Mutational analysis of an antibody Fv directed at N(4)-acetylcytidine amidohydrolase

The starting design is an antibody Fv modelled against N(4)-acetylcytidine amidohydrolase from Shewanella sp. Every structure and binding effect described here is predicted by computation rather than measured.

Target sequence: MLTKITFFERFEQDILSGAKTITLRDEAESHVFAGQILPVSTFEDDRWFCDIEVIEVVPVLFSELTEQHAAQENMTLPELRRVIQEIYPGLEQLFQIRFCLVQ

Starting design: VH: QVQLVQSGAEVKKPGSSVKVSCKASGGTINNSLVSWVRQAPGQGLEYLGWIIPEDGTTKYNEKFKGRVTITADKSTSTAYMELSSLRSEDTAVYYCARILEFFGTPSDHVEYWGQGTMVTVSS VL: DVVMTQSPLSLPVTLGQPASISCRSSQSLLDSNGNSLLYWFQQRPGQSPRRLIYKGSNRASGVPDRFSGSGSGTDFTLKISRVEAEDVGVYYCMQNLQNRVTFGQGTKLEIK

Computed backbone of the complex, before any changes:
Amino acid sequence: MLTKITFFERFEQDILSGAKTITLRDEAESHVFAGQILPVSTFEDDRWFCDIEVIEVVPVLFSELTEQHAAQENMTLPELRRVIQEIYPGLEQLFQIRFCLVQ
Amino acid sequence: QVQLVQSGAEVKKPGSSVKVSCKASGGTINNSLVSWVRQAPGQGLEYLGWIIPEDGTTKYNEKFKGRVTITADKSTSTAYMELSSLRSEDTAVYYCARILEFFGTPSDHVEYWGQGTMVTVSS
Amino acid sequence: DVVMTQSPLSLPVTLGQPASISCRSSQSLLDSNGNSLLYWFQQRPGQSPRRLIYKGSNRASGVPDRFSGSGSGTDFTLKISRVEAEDVGVYYCMQNLQNRVTFGQGTKLEIK
């Protein structure tokens, strides 16, 4: 079970503004639950910058990824698909974690 | 697959500098972390530092304090490592390695390595 | 800095037999998520290094299942269940605590 989540610093503003509310994970990193509070830190220097609350975790088929999923990762849909297949050749299912900022 | 191609072997005199390039073939170095590692002849691996090409953020091994500079040029998909004030002990093969970003953080699943660049420091 | 100590430094093995390489760190490599920030690399003769295991026990993409990592905190083991000729090379453990990477000395695996 995750107790902390990390992002590159360039995502900090998107998370704090509410522009980023979804992240995708493989099955191994999908073990969070609705209502769970997670501290969020930057990858670069492990600096805490906010807490998030998990709203839901749902499966998403690779074939059903959308431009919205890609935009949440600051990519185009073709880029997102290519990156996923490069890291996980033949992967058919991901997990969408939807979250909100804890005030 | 994406391949990292490094610049050719170099012979340098003590006190000079070397700049090794690492180009991502058929793609970009964005959405990744690029690391530099060296290996002296018959020796183990030694870490130099990394760069996040997207914003230029770097981290260096303190052992090389002030002698190593890592940069990236997004327009040419190339990362660079420059080592100054060269000594004979800096004779080594220098490698770049690239880890892809996966949803806002580096992925541990896949890591690409360049072919290595031999740098020889002798008088 | 975290010191990484490997044993043995030289490991002759008979083809088809298991191999085991130990790595110890001078301090705990556990992060707040319970992951050990310990990685294993293989370097075949004349080639660049290749990641085998990440975060203690997870195989990297394309790594055969005869390779396994175990251990936690400070003591780690890389196992090869049945050594094949292609497994000849040097194996390194690496830690990445706080992005301050250090490597072990390496273990040279040879077929005897």

Numbering is sequential along each chain; binder residues are marked VH or VL, and unmarked residues belong to the target. CDR-H3 sits centrally, with VH F102 and VH F103 against a largely hydrophobic surface that includes L24, I84 and I87. VH E101 forms a salt bridge with R10, and VH G104 a backbone hydrogen bond with F8. VH L33, VH W50 and VL N99 gather around F43, while CDR-L1 meets the target's N-terminus. Each trial mutates the best design so far, called the parent sequence.

Trial 1. The variant with L to Y at VH position 33, W to H at VH position 50 and N to L at VL position 99 shows greatly reduced predicted binding. All three original residues contact F43, VL N99 through a hydrogen bond to its backbone. The variant cannot be placed reliably, so disruption of this patch is only an inference.

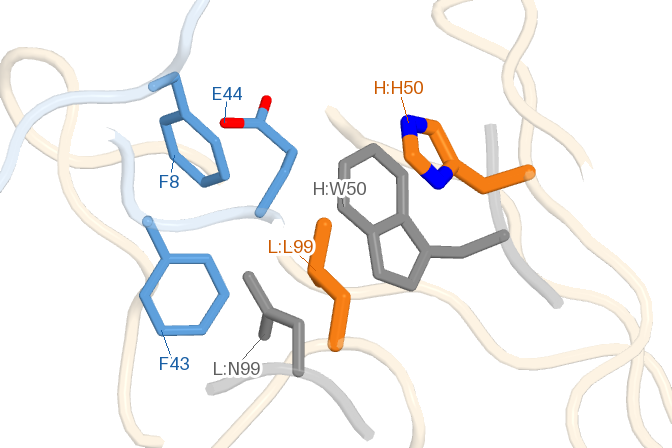
VL N99 to L and VH W50 to H near F8, F43 and E44, with the old binder overlaid on the new pose, old side chains gray, new ones orange and target residues blue. In every panel, a dashed line is a polar contact in that particular model; a bond that most other predictions lack is treated as absent in the text.

Trial 2. The outcome of E to I at VH position 101, T to H at VH position 105 and N to M at VL position 33 is a large predicted loss of binding. VH H105 gains a hydrogen bond to E29, but the R10 salt bridge disappears, as do the hydrogen bonds of VL N33 to T3 and K4 and of VH G104 to F8. Nonpolar replacements probably cannot compensate for these polar links.

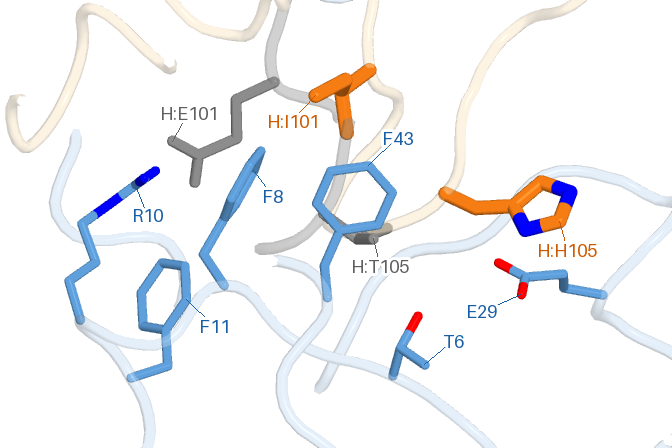
VH E101 to I and VH T105 to H, with F8, R10, E29 and F43.

Trial 3. Mutating F to V at VH position 102, T to E at VH position 105 and H to N at VH position 109 is predicted to be inconsequential. VH V102 keeps I87 and exchanges I84 and Y88 for V83, while VH N109 hydrogen-bonds to the I87 backbone. VH E105 approaches the like-charged E29, which may offset any benefit. The parent sequence stands.

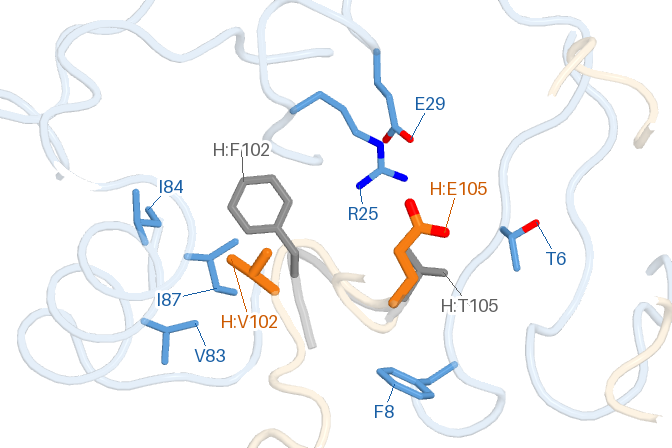
VH F102 to V and VH T105 to E, with E29, V83, I84 and I87.

Trial 4. Consider E to Q at VH position 54, Y to D at VH position 112 and N to T at VL position 33, which together leave predicted binding about the same. VH Q54 still rests against R10, and VL T33 retains a hydrogen bond to T3. VH D112 replaces a hydrogen bond to E86 with a like-charge approach, perhaps balanced by a new salt bridge between VH R98 and E86. None is retained.

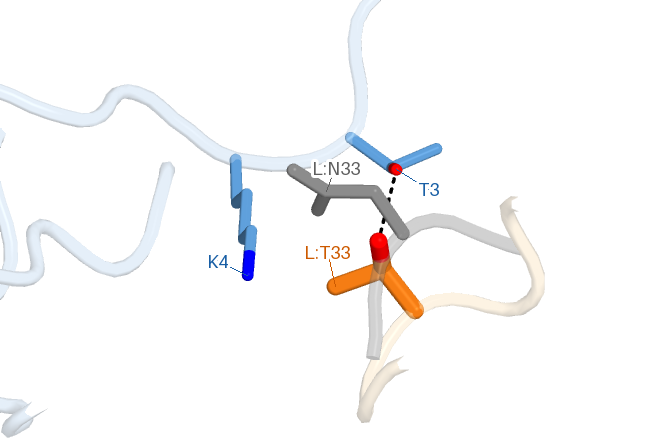
VL N33 to T beside T3 and K4, with the old binder overlaid on the new pose.

Trial 5. Between the parent sequence and a variant with E to W at VH position 101, F to Y at VH position 102 and V to Y at VH position 110, the better predicted binder is the parent, by far. VH Y102 gains a hydrogen bond to D26, but the R10 salt bridge is again lost, and VH F103 loses E73 and I84. Both the missing charge and the added bulk may contribute.

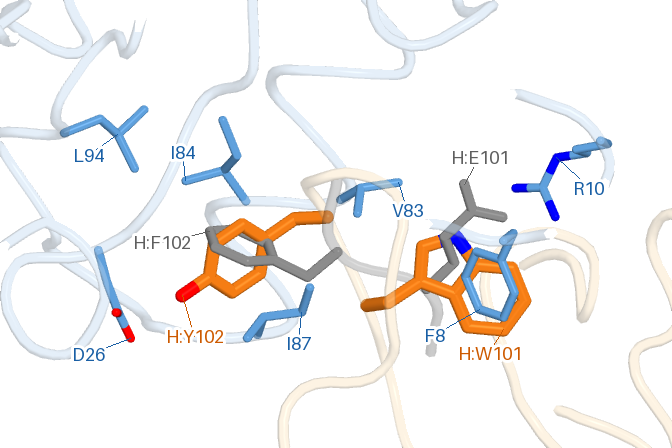
VH F102 to Y and VH E101 to W, with F8, R10, D26 and I87.

Trial 6. The variant with F to Y at VH position 103, H to M at VH position 109 and N to I at VL position 99 shows much weaker computed binding. No dependable pose emerges to explain this. A hydroxyl may be poorly accommodated among L24, L80 and I84, and an isoleucine side chain cannot reproduce the hydrogen bond from VL N99 to F43.

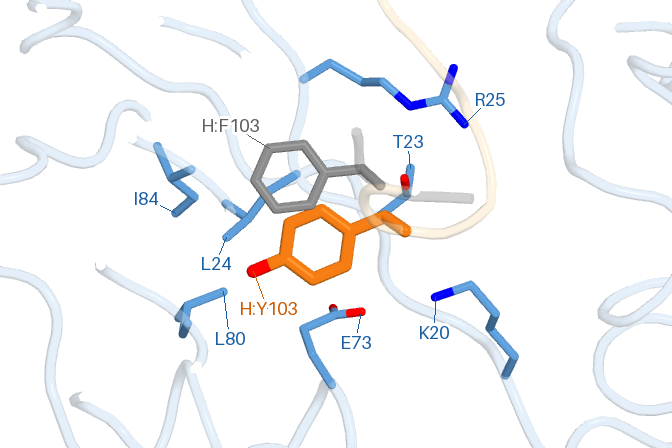
VH F103 to Y, with L24, E73, L80 and I84.

Trial 7. The outcome of I to F at VH position 29, E to I at VH position 54 and F to V at VH position 102 is a predicted gain in binding. VH position 29 makes no persistent target contact before or after, VH I54 stays against R10, and VH V102 again lies on V83 and I87. CDR-H1 also gains contacts with V83 and E86, possibly because VH F29 reshapes that loop, although no mutation is isolated. This variant becomes the parent sequence.

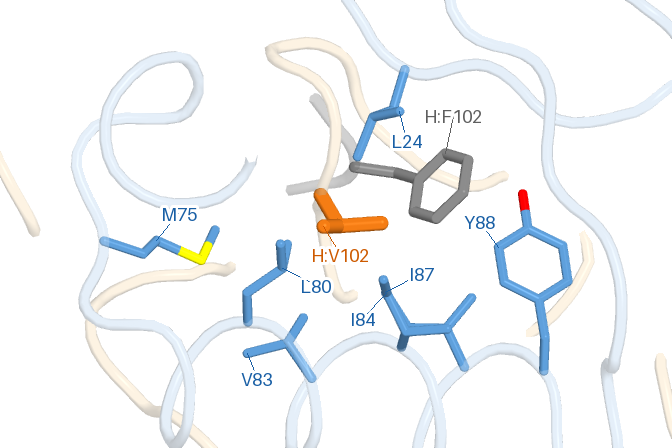
VH F102 to V, with V83, I84, I87 and Y88.

Trial 8. Mutating V to A at VH position 110 is predicted to be slightly detrimental. Valine rests against I87, whereas alanine scarcely reaches it, suggesting a small loss of hydrophobic packing. Valine stays.

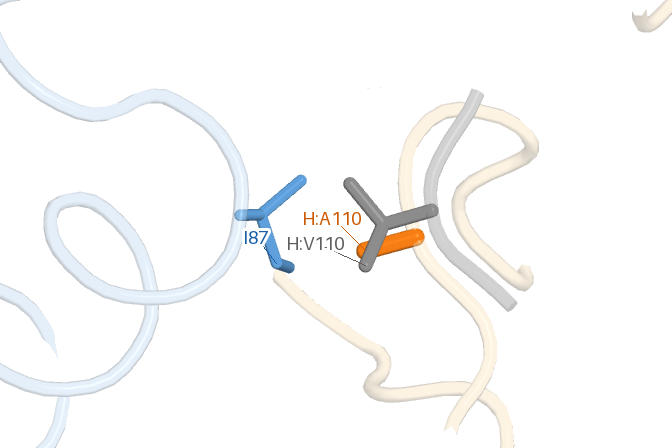
VH V110 to A beside I87.

Trial 9. Consider H to K at VH position 109, which slightly improves predicted binding. Histidine contacts Y88 and hydrogen-bonds to the I87 backbone, while lysine lies along I87. That exchange does not obviously explain the gain, which may be indirect: VH Y112 recovers a hydrogen bond to E86 lost in trial 7, and VH T105 settles against T6. The mutation is carried forward.

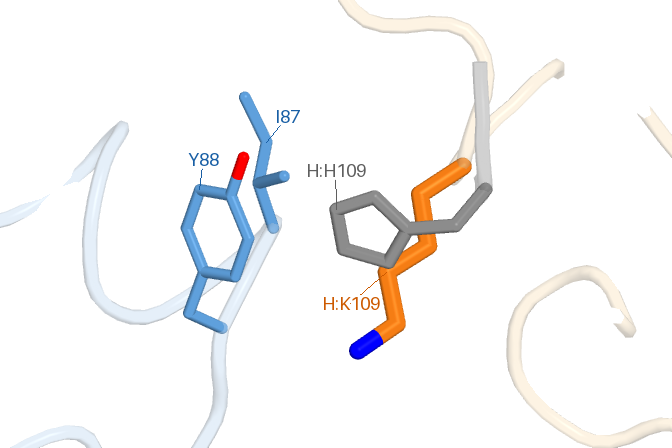
VH H109 to K beside I87 and Y88.

Trial 10. Between the parent sequence and a variant with I to L at VH position 52, neither is predicted to bind appreciably better. Both isomers touch F8 and E44, and contacts gained and lost elsewhere appear to balance. Isoleucine is kept.

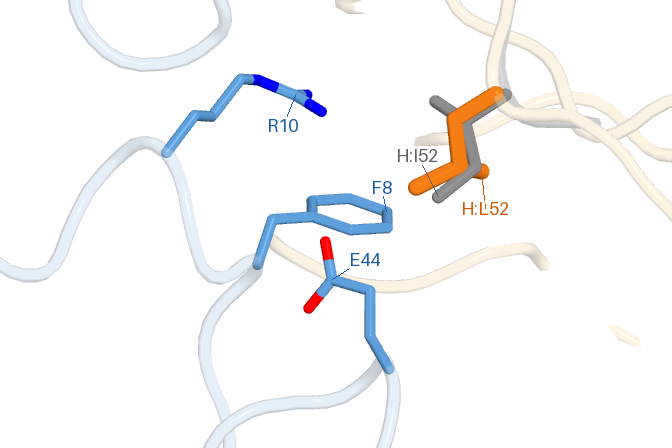
VH I52 to L, with F8, R10 and E44.

Trial 11. The variant with N to L at VH position 31, F to R at VH position 103 and N to T at VL position 33 shows sharply reduced predicted binding. Its pose is uncertain. In the parent sequence, VH N31 touches M75 and VH F103 nestles among L24, R25, I84 and L94. Since VL T33 is tolerated in trial 4, a positive charge in this mostly nonpolar site beside R25 is a plausible cause, though VH L31 may contribute.

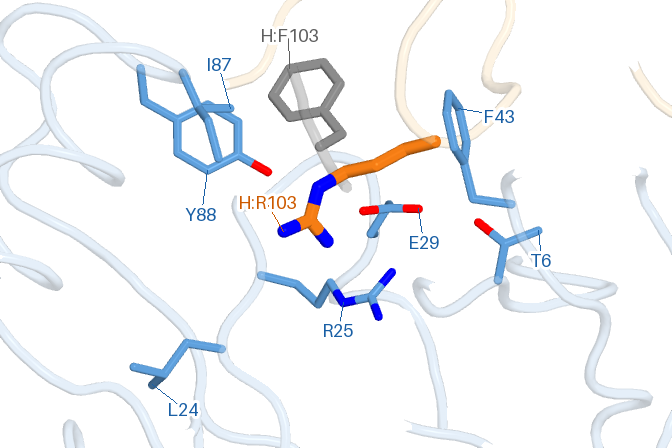
VH F103 to R near L24, R25 and E29, with the old binder overlaid on the new pose.

Trial 12. The outcome of T to I at VH position 105, S to A at VL position 32 and N to D at VL position 96 is a gain in modelled binding. VH I105 keeps T6 and adds R25, while VL A32 preserves its backbone hydrogen bond to T3 and adds contact with K4. Neither residue at VL position 96 steadily touches the target. Extra nonpolar packing may explain the gain, and all three mutations enter the parent sequence.

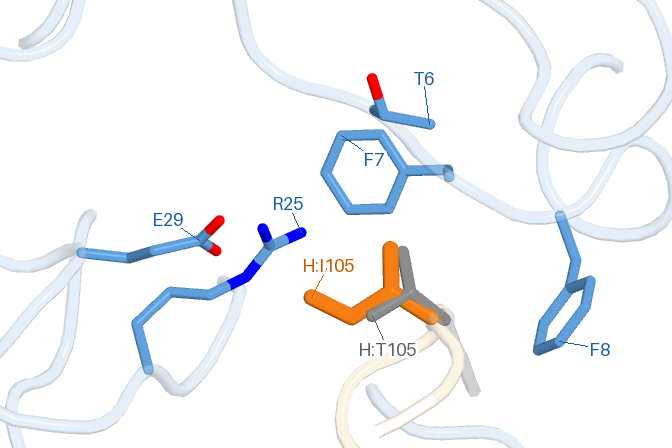
VH T105 to I, with T6, F8, R25 and E29.

Trial 13. Mutating I to L at VH position 52, V to I at VH position 102 and I to Q at VH position 105 has little predicted effect. VH L52 keeps F8 and E44, VH I102 adds M75 and I84, and VH Q105 trades T6 and R25 for a hydrogen bond to E29. These changes may cancel, and the parent sequence is unchanged.

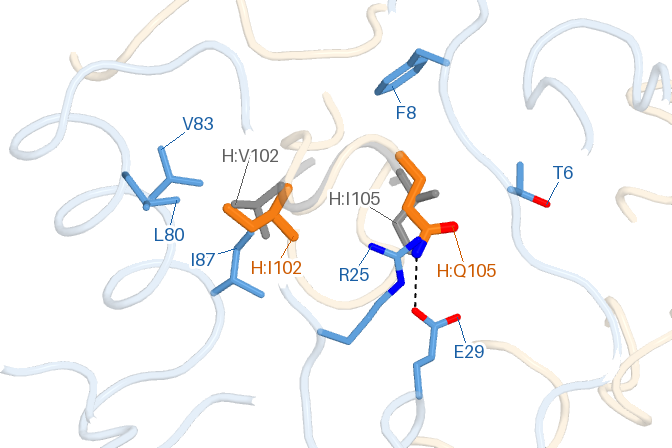
VH V102 to I and VH I105 to Q, with T6, R25, E29, V83 and I87.

Trial 14. Consider V to F at VH position 102, P to I at VH position 106 and V to A at VH position 110, which together worsen predicted binding. VH F102 spreads onto R25, I84 and L94 just as VH F103 loses them, suggesting that the rings compete for one site. VH I106 keeps the proline's contacts with F8 and F43, while VH A110, slightly unfavorable alone, again only grazes I87.

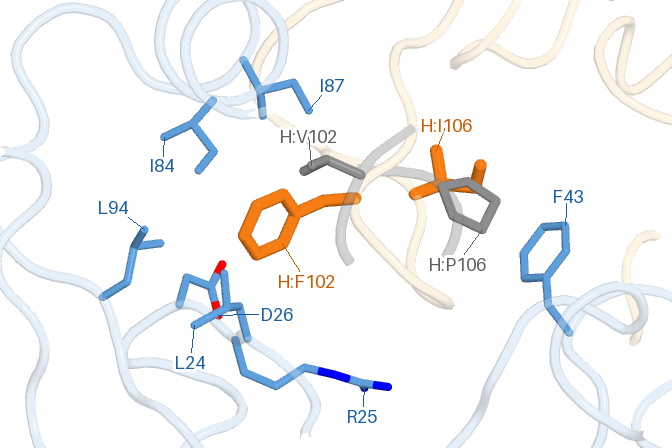
VH V102 to F and VH P106 to I, with R25, F43, I84 and L94.

The best design is that of trial 12, which is predicted to bind far better than the start. It carries F29, I54, V102, I105 and K109 in VH, and A32 and D96 in VL.

Final design: VH: QVQLVQSGAEVKKPGSSVKVSCKASGGTFNNSLVSWVRQAPGQGLEYLGWIIPIDGTTKYNEKFKGRVTITADKSTSTAYMELSSLRSEDTAVYYCARILEVFGIPSDKVEYWGQGTMVTVSS VL: DVVMTQSPLSLPVTLGQPASISCRSSQSLLDANGNSLLYWFQQRPGQSPRRLIYKGSNRASGVPDRFSGSGSGTDFTLKISRVEAEDVGVYYCMQDLQNRVTFGQGTKLEIK

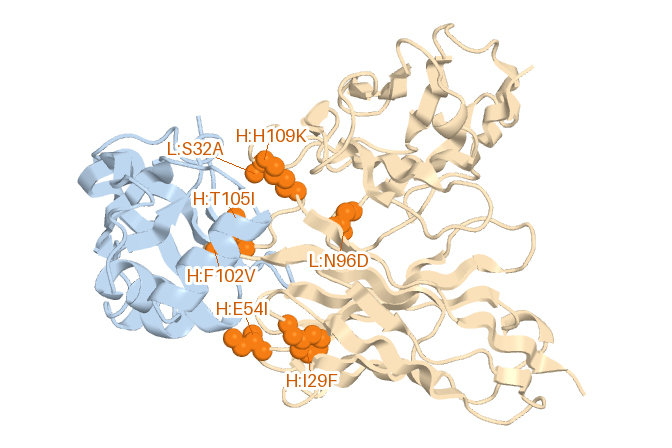
The final complex, with the target pale blue, the binder pale orange and side chains that differ from the start as orange spheres.

Against this target, the predictions favor an interface carried by CDR-H3: VH E101 paired with R10, VH F103 among L24, I84 and L94, and VH G104 bonded to the F8 backbone. Around these, they favor branched aliphatic residues at VH positions 102, 105 and 110 and, slightly, lysine at VH position 109. On the flanks, they favor keeping VH L33 and VH W50 near F43 and E44, with hydrogen-bonding side chains at VL positions 33 and 99. They disfavor removing the charge at VH position 101, placing a polar or charged group at VH position 103, and crowding that residue with further aromatic rings. Of these preferences, only those at VH positions 109 and 110 rest on single mutations; the others are inferred from combined mutations and modelled contacts.